# Fitting a minibinder to a VOC family protein

How does a small protein hold on to a surface where greasy side chains sit right beside polar and charged ones? Burying the first kind is rewarding, but burying the second costs energy unless new partners replace the displaced water. A VOC family protein from Lactobacillales poses this problem along a helix near the end of its chain and on the neighbouring loops and strands. Nothing here is measured: every structure is computed, and every verdict on binding is inferred from those structures.

Target sequence: METRLFPSIAYDNAKEALAYYEEVFGATAIHRLSPTAEQAVQMGIPESTDLDTVTVHATFNILGVEIQAGDSFGADTSATDKISLMISVNSEDPESMTAADAFYERLTESNEVTIVLPYEDQFWGGKLGQFKDKYGINWMLHANHGHNFRKMISHCVK

Starting binder, a helical protein of 93 residues: SLAVIAQVPLNEMIREMAGVEADELRAFLEMVEEYGGDSEDNAEEFVEAIEEADDDEDDEDARHFRGALKFIINHPEMFKRFRAALRSLIESR

The two are predicted to dock like this:
Amino acid sequence: METRLFPSIAYDNAKEALAYYEEVFGATAIHRLSPTAEQAVQMGIPESTDLDTVTVHATFNILGVEIQAGDSFGADTSATDKISLMISVNSEDPESMTAADAFYERLTESNEVTIVLPYEDQFWGGKLGQFKDKYGINWMLHANHGHNFRKMISHCVK
Amino acid sequence: SLAVIAQVPLNEMIREMAGVEADELRAFLEMVEEYGGDSEDNAEEFVEAIEEADDDEDDEDARHFRGALKFIINHPEMFKRFRAALRSLIESR
């Protein structure tokens, strides 16, 4: 099955949010669509609105993961702690590990995120961190390490 | 939120168990059920049994594996899920 899942986040102003993610998270591949005048009428958007400030759909990448976004159009955008977005990098890929370390350093130097758990080595051998962005979105950065557990399981039963 | 983070070593262990041969999984489940339990003493006995089977106690991978197991065993709901995952993987083979 070739089904994919994407985070899709509503912001009060996605145009402003994308600028934040570009500056603070180093987001790339940023694409944003505004409505046409005809679409704006169908959506009930006031005629006085500058349509370039309106976002019907946007995409951006963080560490190669695609995130979708758009304006809330008046819906409640209160954040929740029930969902976290985990970016998991392959610890066996040095390029991915270097990118994850640089990404975390960028976040901490920005002072634009709240560090909940510093991204550092853990007792099970992986790295894990948790941080919250200014919109209240919970993020986790994870470097997997469990592939050694297969070897160890086979070893301990011999 | 911290509860989600605490599940990481369990999830990594379950993922890797899928790559282990069925006979080895059965042997491992027998060890887990013989020594494992809901007390710190049981977890310590299980870790000691693993250490006795280990040729290189200074191996960083071995220390991480023992740490993950001890953590899982000492948390009853995680340990219950761990055993259920083992049984499910064995039955699927």

Each candidate is made from the best design so far, the parent, and compared with it. Residues numbered above 100 belong to the target, and all others to the binder.

## M13I, F28W and D59W

M13, in the binder's first helix, rests on the target's F149. F28, in the second, lies against I153, C156 and V157, while loop residue D59 has no lasting contact. How do M13I, F28W and D59W change predicted affinity?

They probably lower it sharply, and the parent stays. No reliable complex emerges. Tryptophan may be too bulky at 28, though any of the mutations could be responsible.

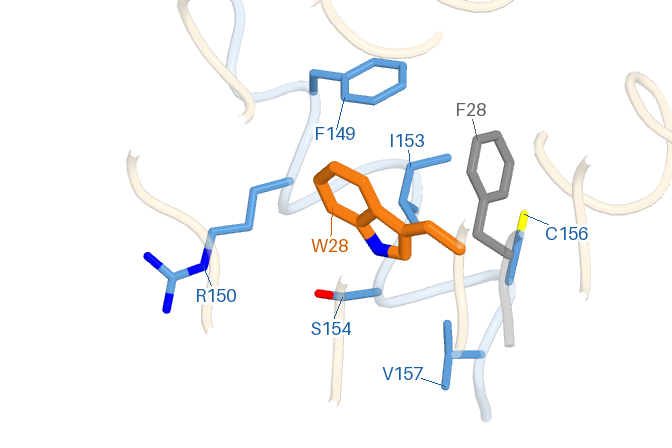
F28W near the target's I153, C156 and V157, with the old side chain gray, the new one orange and target residues blue. Dashes in these pictures mark polar contacts in a single prediction; only those that persist from model to model count as bonds in the text.

## F28D, A53V and D61E

F28 covers that same hydrophobic patch, A53 in helix 3 grazes C156, and D61 in helix 4 hydrogen-bonds to N148. Tighter or looser binding after F28D, A53V and D61E?

Much looser, the prediction says, with no dependable placement. A carboxylate facing nonpolar side chains is the likeliest culprit.

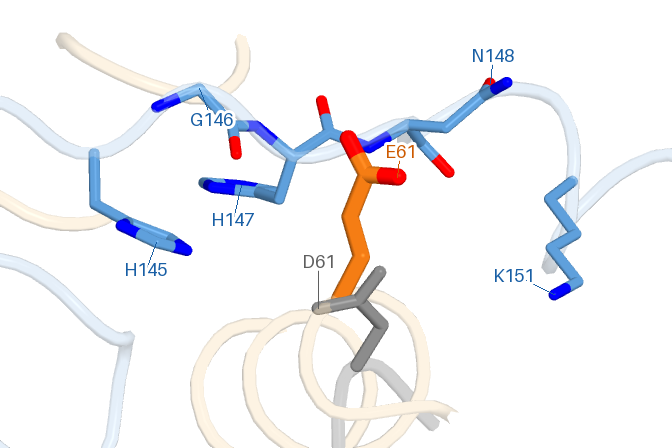
D61E beside the target's N148 and K151.

## R15D, D54L and S88R

R15 in helix 1 and S88 in helix 5 make no consistent contact, and D54 in helix 3 only brushes H155. Do R15D, D54L and S88R give a better binder, a worse one or an equivalent?

A better one, by prediction, and it becomes the parent. L54 settles against M152, H155 and C156, although E16 stops packing on R150 and F28 on C156. D15 and R88 remain unengaged, so the gain plausibly comes from replacing a charge with a leucine that covers nonpolar surface.

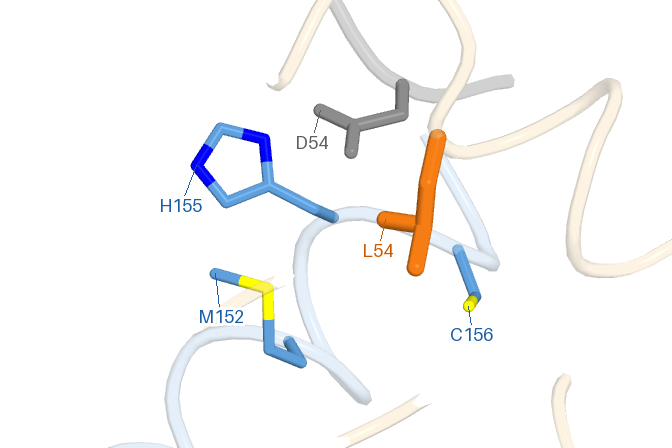
D54L with the target's M152, H155 and C156.

## I5T, A27I and I50Y

I5 in helix 1 packs against L117, L128 and Q130; A27 in helix 2 meets V157; I50 in helix 3 meets C156. What verdict would you give I5T, A27I and I50Y?

Unfavourable; predicted binding goes down. T5 keeps only L128, while the larger I27 and Y50 find no new partners. Shrinking position 5 may cost packing that the other mutations do not repay.

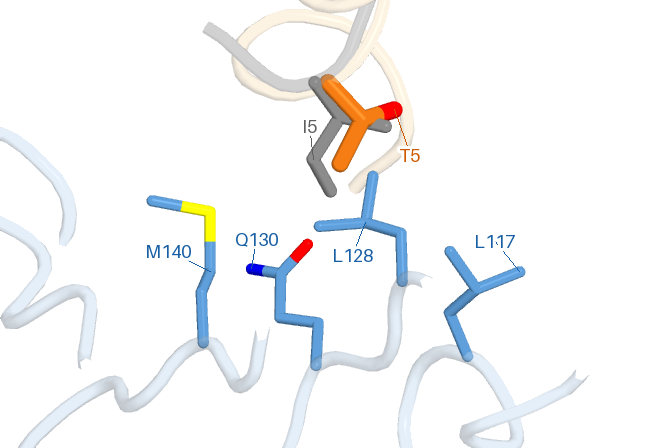
I5T near the target's L117, L128 and Q130.

## V20R, E57N and F71S

Two loop residues are involved: V20 rests on R150 and I153, and E57 hydrogen-bonds to H155. F71 in helix 4 leans on F123. Do V20R, E57N and F71S weaken binding?

Yes, severely, according to the model, which cannot settle on a complex. Arginine may be repelled by R150, and serine cannot replace an aromatic ring's packing.

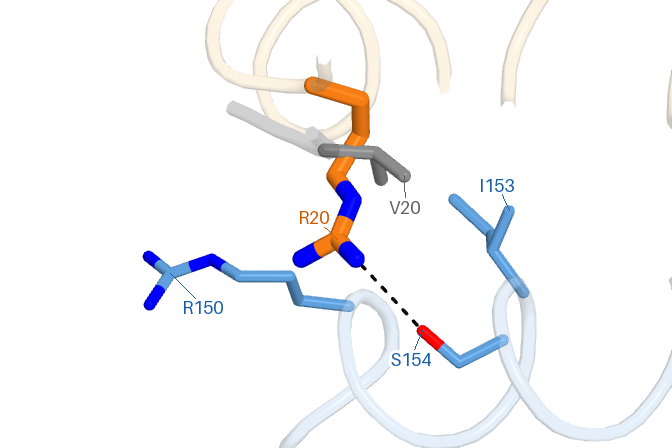
V20R beside the target's R150 and I153.

## E12L, F28L and F65V

E12 in helix 1 hydrogen-bonds to W124, H142 and H145. F28 touches I153 and V157, and F65 in helix 4 spans F149, M152, I153 and C156. Is the E12L, F28L, F65V variant going to bind worse?

Yes, it is expected to be far worse, and its position on the target is uncertain. Leucine cannot supply the glutamate's hydrogen bonds, and both smaller replacements for phenylalanine could leave gaps.

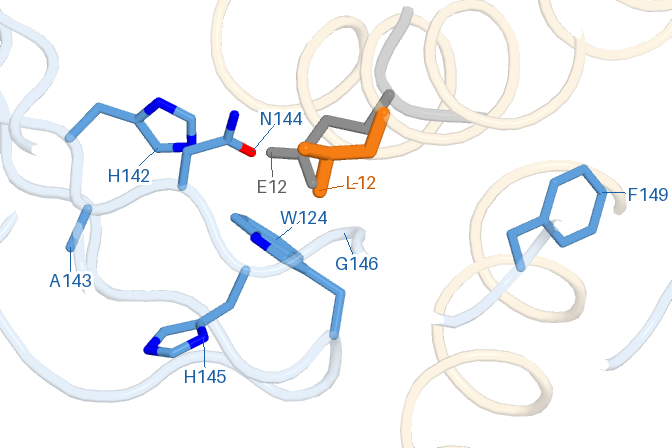
E12L among the target's W124, H142 and H145.

## F28L and F65Y

Both phenylalanines press on the target's helix and share I153. How do F28L and F65Y change predicted affinity?

They probably lower it greatly; again no trustworthy complex forms. Even conservative substitutions can be costly: leucine may underfill its space, or tyrosine may bury an unpartnered hydroxyl.

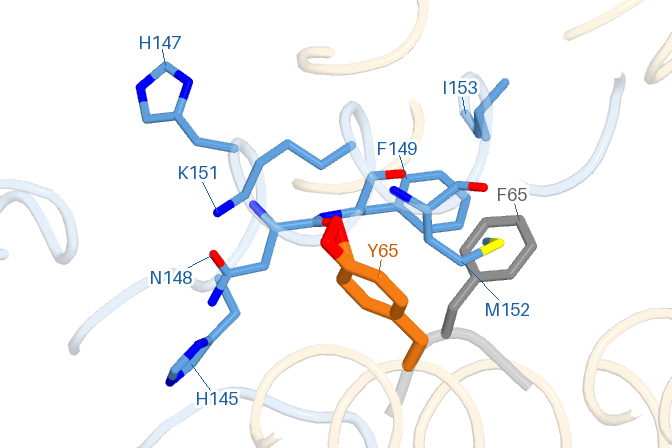
F65Y near the target's F149, M152 and I153.

## L2K, L54M and A62F

L2, at the start of helix 1, has no regular partner. L54 covers M152, H155 and C156, and A62 in helix 4 just reaches M152. Tighter or looser after L2K, L54M and A62F?

Far looser in the prediction, with no convincing arrangement. A ring at 62 may crowd the space around M152, but its effect is not isolated.

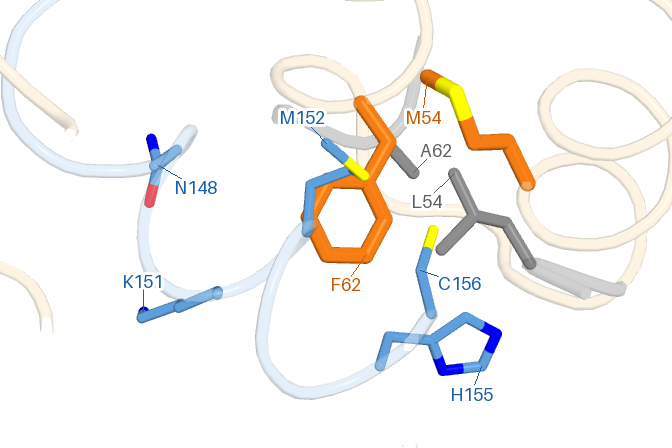
L54M and A62F around the target's M152, H155 and C156.

## E57T, A62F and F65V

E57 bonds to H155, A62 skims M152, and F65 lies across the target's helix. Are E57T, A62F and F65V better, worse or equivalent?

Much worse, as modelled, and the binder finds no clear position. Adding a ring at 62 apparently does not make up for removing one at 65, at least with E57 also changed.

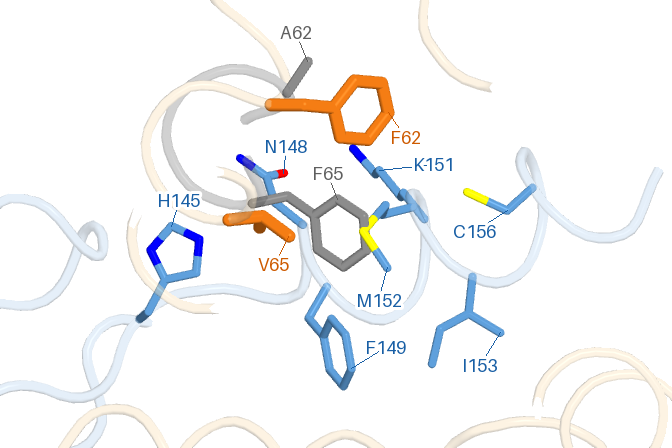
F65V and A62F near the target's F149, M152 and I153.

## E12M, L54W and F65M

E12 holds its polar partners around H142, while L54 and F65 both touch M152 and C156. What is your verdict on E12M, L54W and F65M?

Strongly unfavourable; computed binding falls, with no credible complex. Methionine matches neither a carboxylate's hydrogen bonding nor a ring's shape, and tryptophan may overfill position 54.

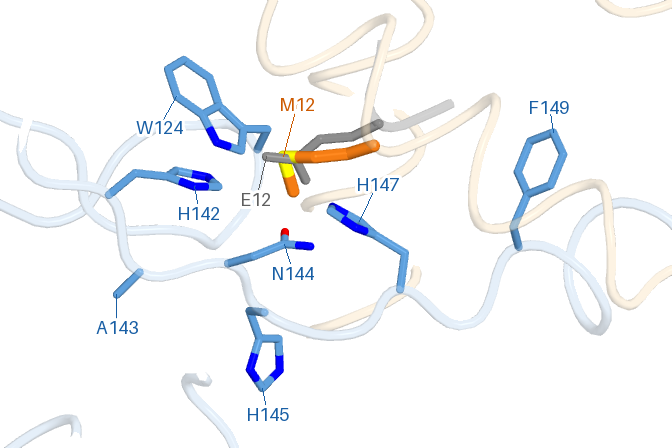
E12M with the target's W124, H142 and H145.

## E12D, M13I and D61E

E12 bonds to W124, H142 and H145, M13 sits on F149, and D61 bonds to N148. Do E12D, M13I and D61E weaken binding?

Yes, they are predicted to. D12 keeps the bonds to W124 and H142 but not H145. I13 leaves F149, and E61 loses the N148 bond and only skims its surroundings. Branching at 13 or extra length at 61 may spoil the fit, so the aspartate need not be at fault.

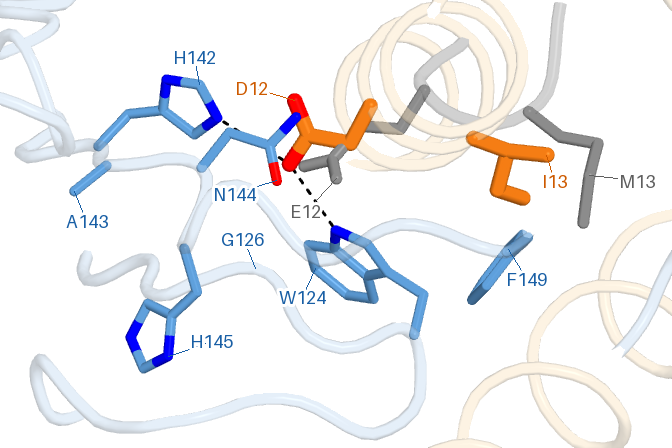
E12D and M13I near the target's W124, H142 and F149.

## P9V and E16G

In helix 1, P9 rests on W124. E16 packs on H145, H147 and F149, hydrogen-bonds to H147 and forms a salt bridge with R150. Is the P9V, E16G variant going to bind worse?

No, it is predicted to bind better, and it becomes the parent. V9 retains W124, which I5 and E12 now pack against too. G16 gives up the salt bridge but makes a backbone-to-backbone hydrogen bond with F149. Glycine may allow a closer approach, and replacing proline may steady the helix; the two effects cannot be separated.

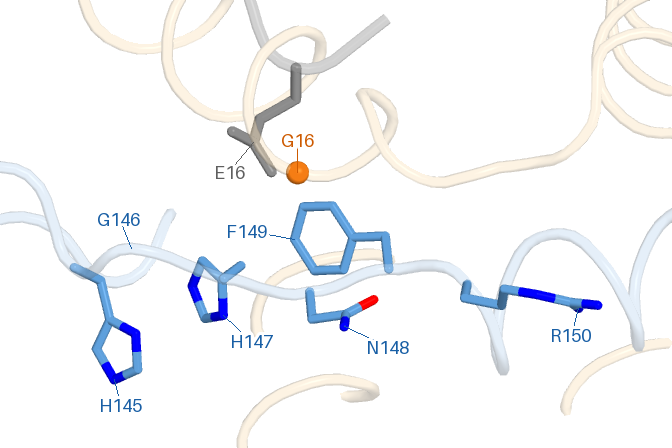
E16G beside the target's H147, F149 and R150.

## V9F and F71L

V9 touches W124, and F71 touches neighbouring F123. How do V9F and F71L change predicted affinity?

They probably lower it a great deal. F9 reaches both aromatic residues and L71 keeps F123, but V8 loses W124 and E12 shifts its contacts. The larger ring may displace helix 1, though these contacts do not fully explain so large a drop.

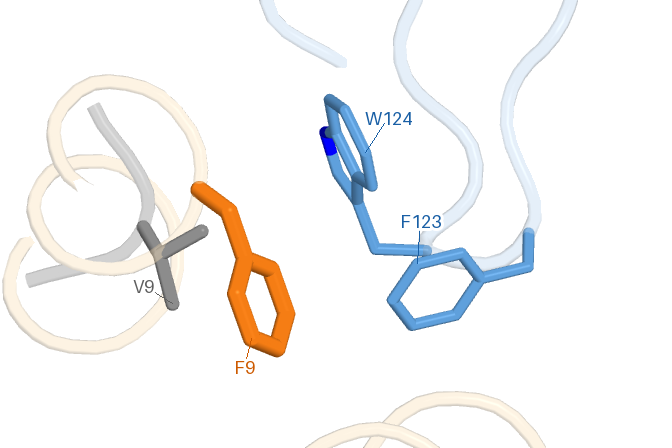
V9F against the target's F123 and W124.

## V9Y, D15N and A53F

V9 lies on W124, D15 lightly touches N144 and H147, and A53 now packs on C156. Tighter or looser after V9Y, D15N and A53F?

Much looser, by prediction, and no reliable complex appears. As with phenylalanine, a ring at 9 may be too large, although F53 could also crowd the target.

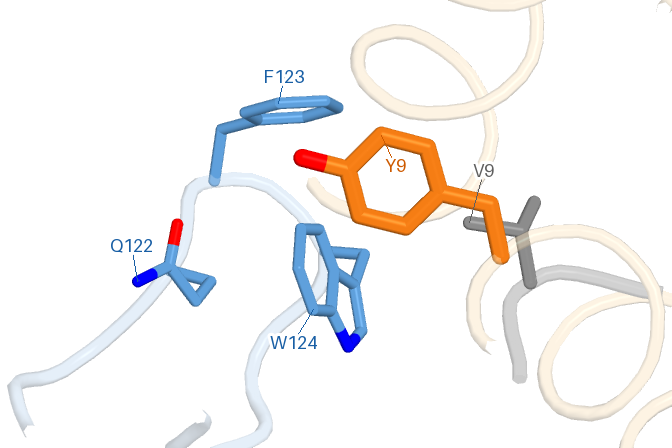
V9Y near the target's F123 and W124.

## E12D, A53K and G67A

In this parent, E12 packs around W124 and N144 and bonds to the backbone of H145, G146 and H147. A53 meets C156, and G67 in helix 4 hardly reaches F123. Do E12D, A53K and G67A make a better, worse or equivalent binder?

A better one, as computed, and all are kept. D12 hydrogen-bonds to W124, H142 and the H145 backbone, and D15 gains a bond to N144, though G16 loses its bond to F149. K53 retains C156, while A67 packs on F123 and may stabilise its helix. Since E12D also appeared in a weaker candidate, its value probably depends on the accompanying residues.

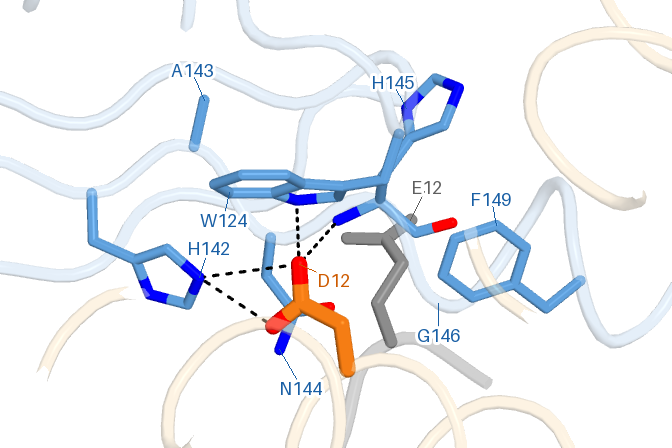
E12D among the target's W124, H142, N144 and H145.

## What the target asks of a binder

That candidate is the best overall, predicted to bind far better than the start through a confidently modelled interface. It carries P9V, E12D, R15D, E16G, A53K, D54L, G67A and S88R.

Final sequence: SLAVIAQVVLNDMIDGMAGVEADELRAFLEMVEEYGGDSEDNAEEFVEAIEEKLDDEDDEDARHFRAALKFIINHPEMFKRFRAALRRLIESR

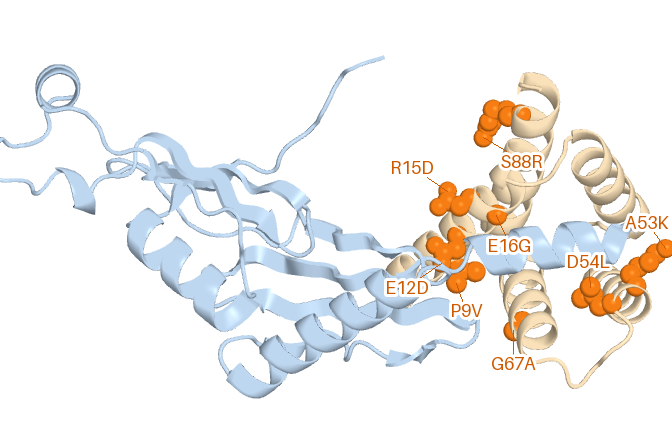
The final complex, with the target pale blue, the binder pale orange and side chains that differ from the start shown as orange spheres.

The predictions favor hydrophobic cover for the target's helix from F149 to V157: phenylalanine at binder positions 28 and 65, leucine at 54, methionine at 13 and valine at 20. Around the target's F123 and W124, they favor I5, V8, a compact valine at 9, alanine at 67 and F71.

The polar positions appear to need well-placed hydrogen-bonding groups: a carboxylate at 12 for W124 and H142, D15 for N144, E24 for S154, and D61 for N148 and K151. Glycine is accommodated at 16, where the salt bridge seems dispensable.

Because mutations came in groups, the warnings are inferences. The predictions argue against replacing F28 or F65, putting rings at 9 or 62, making position 12 nonpolar, and placing a positive charge at 20 beside the target's R150.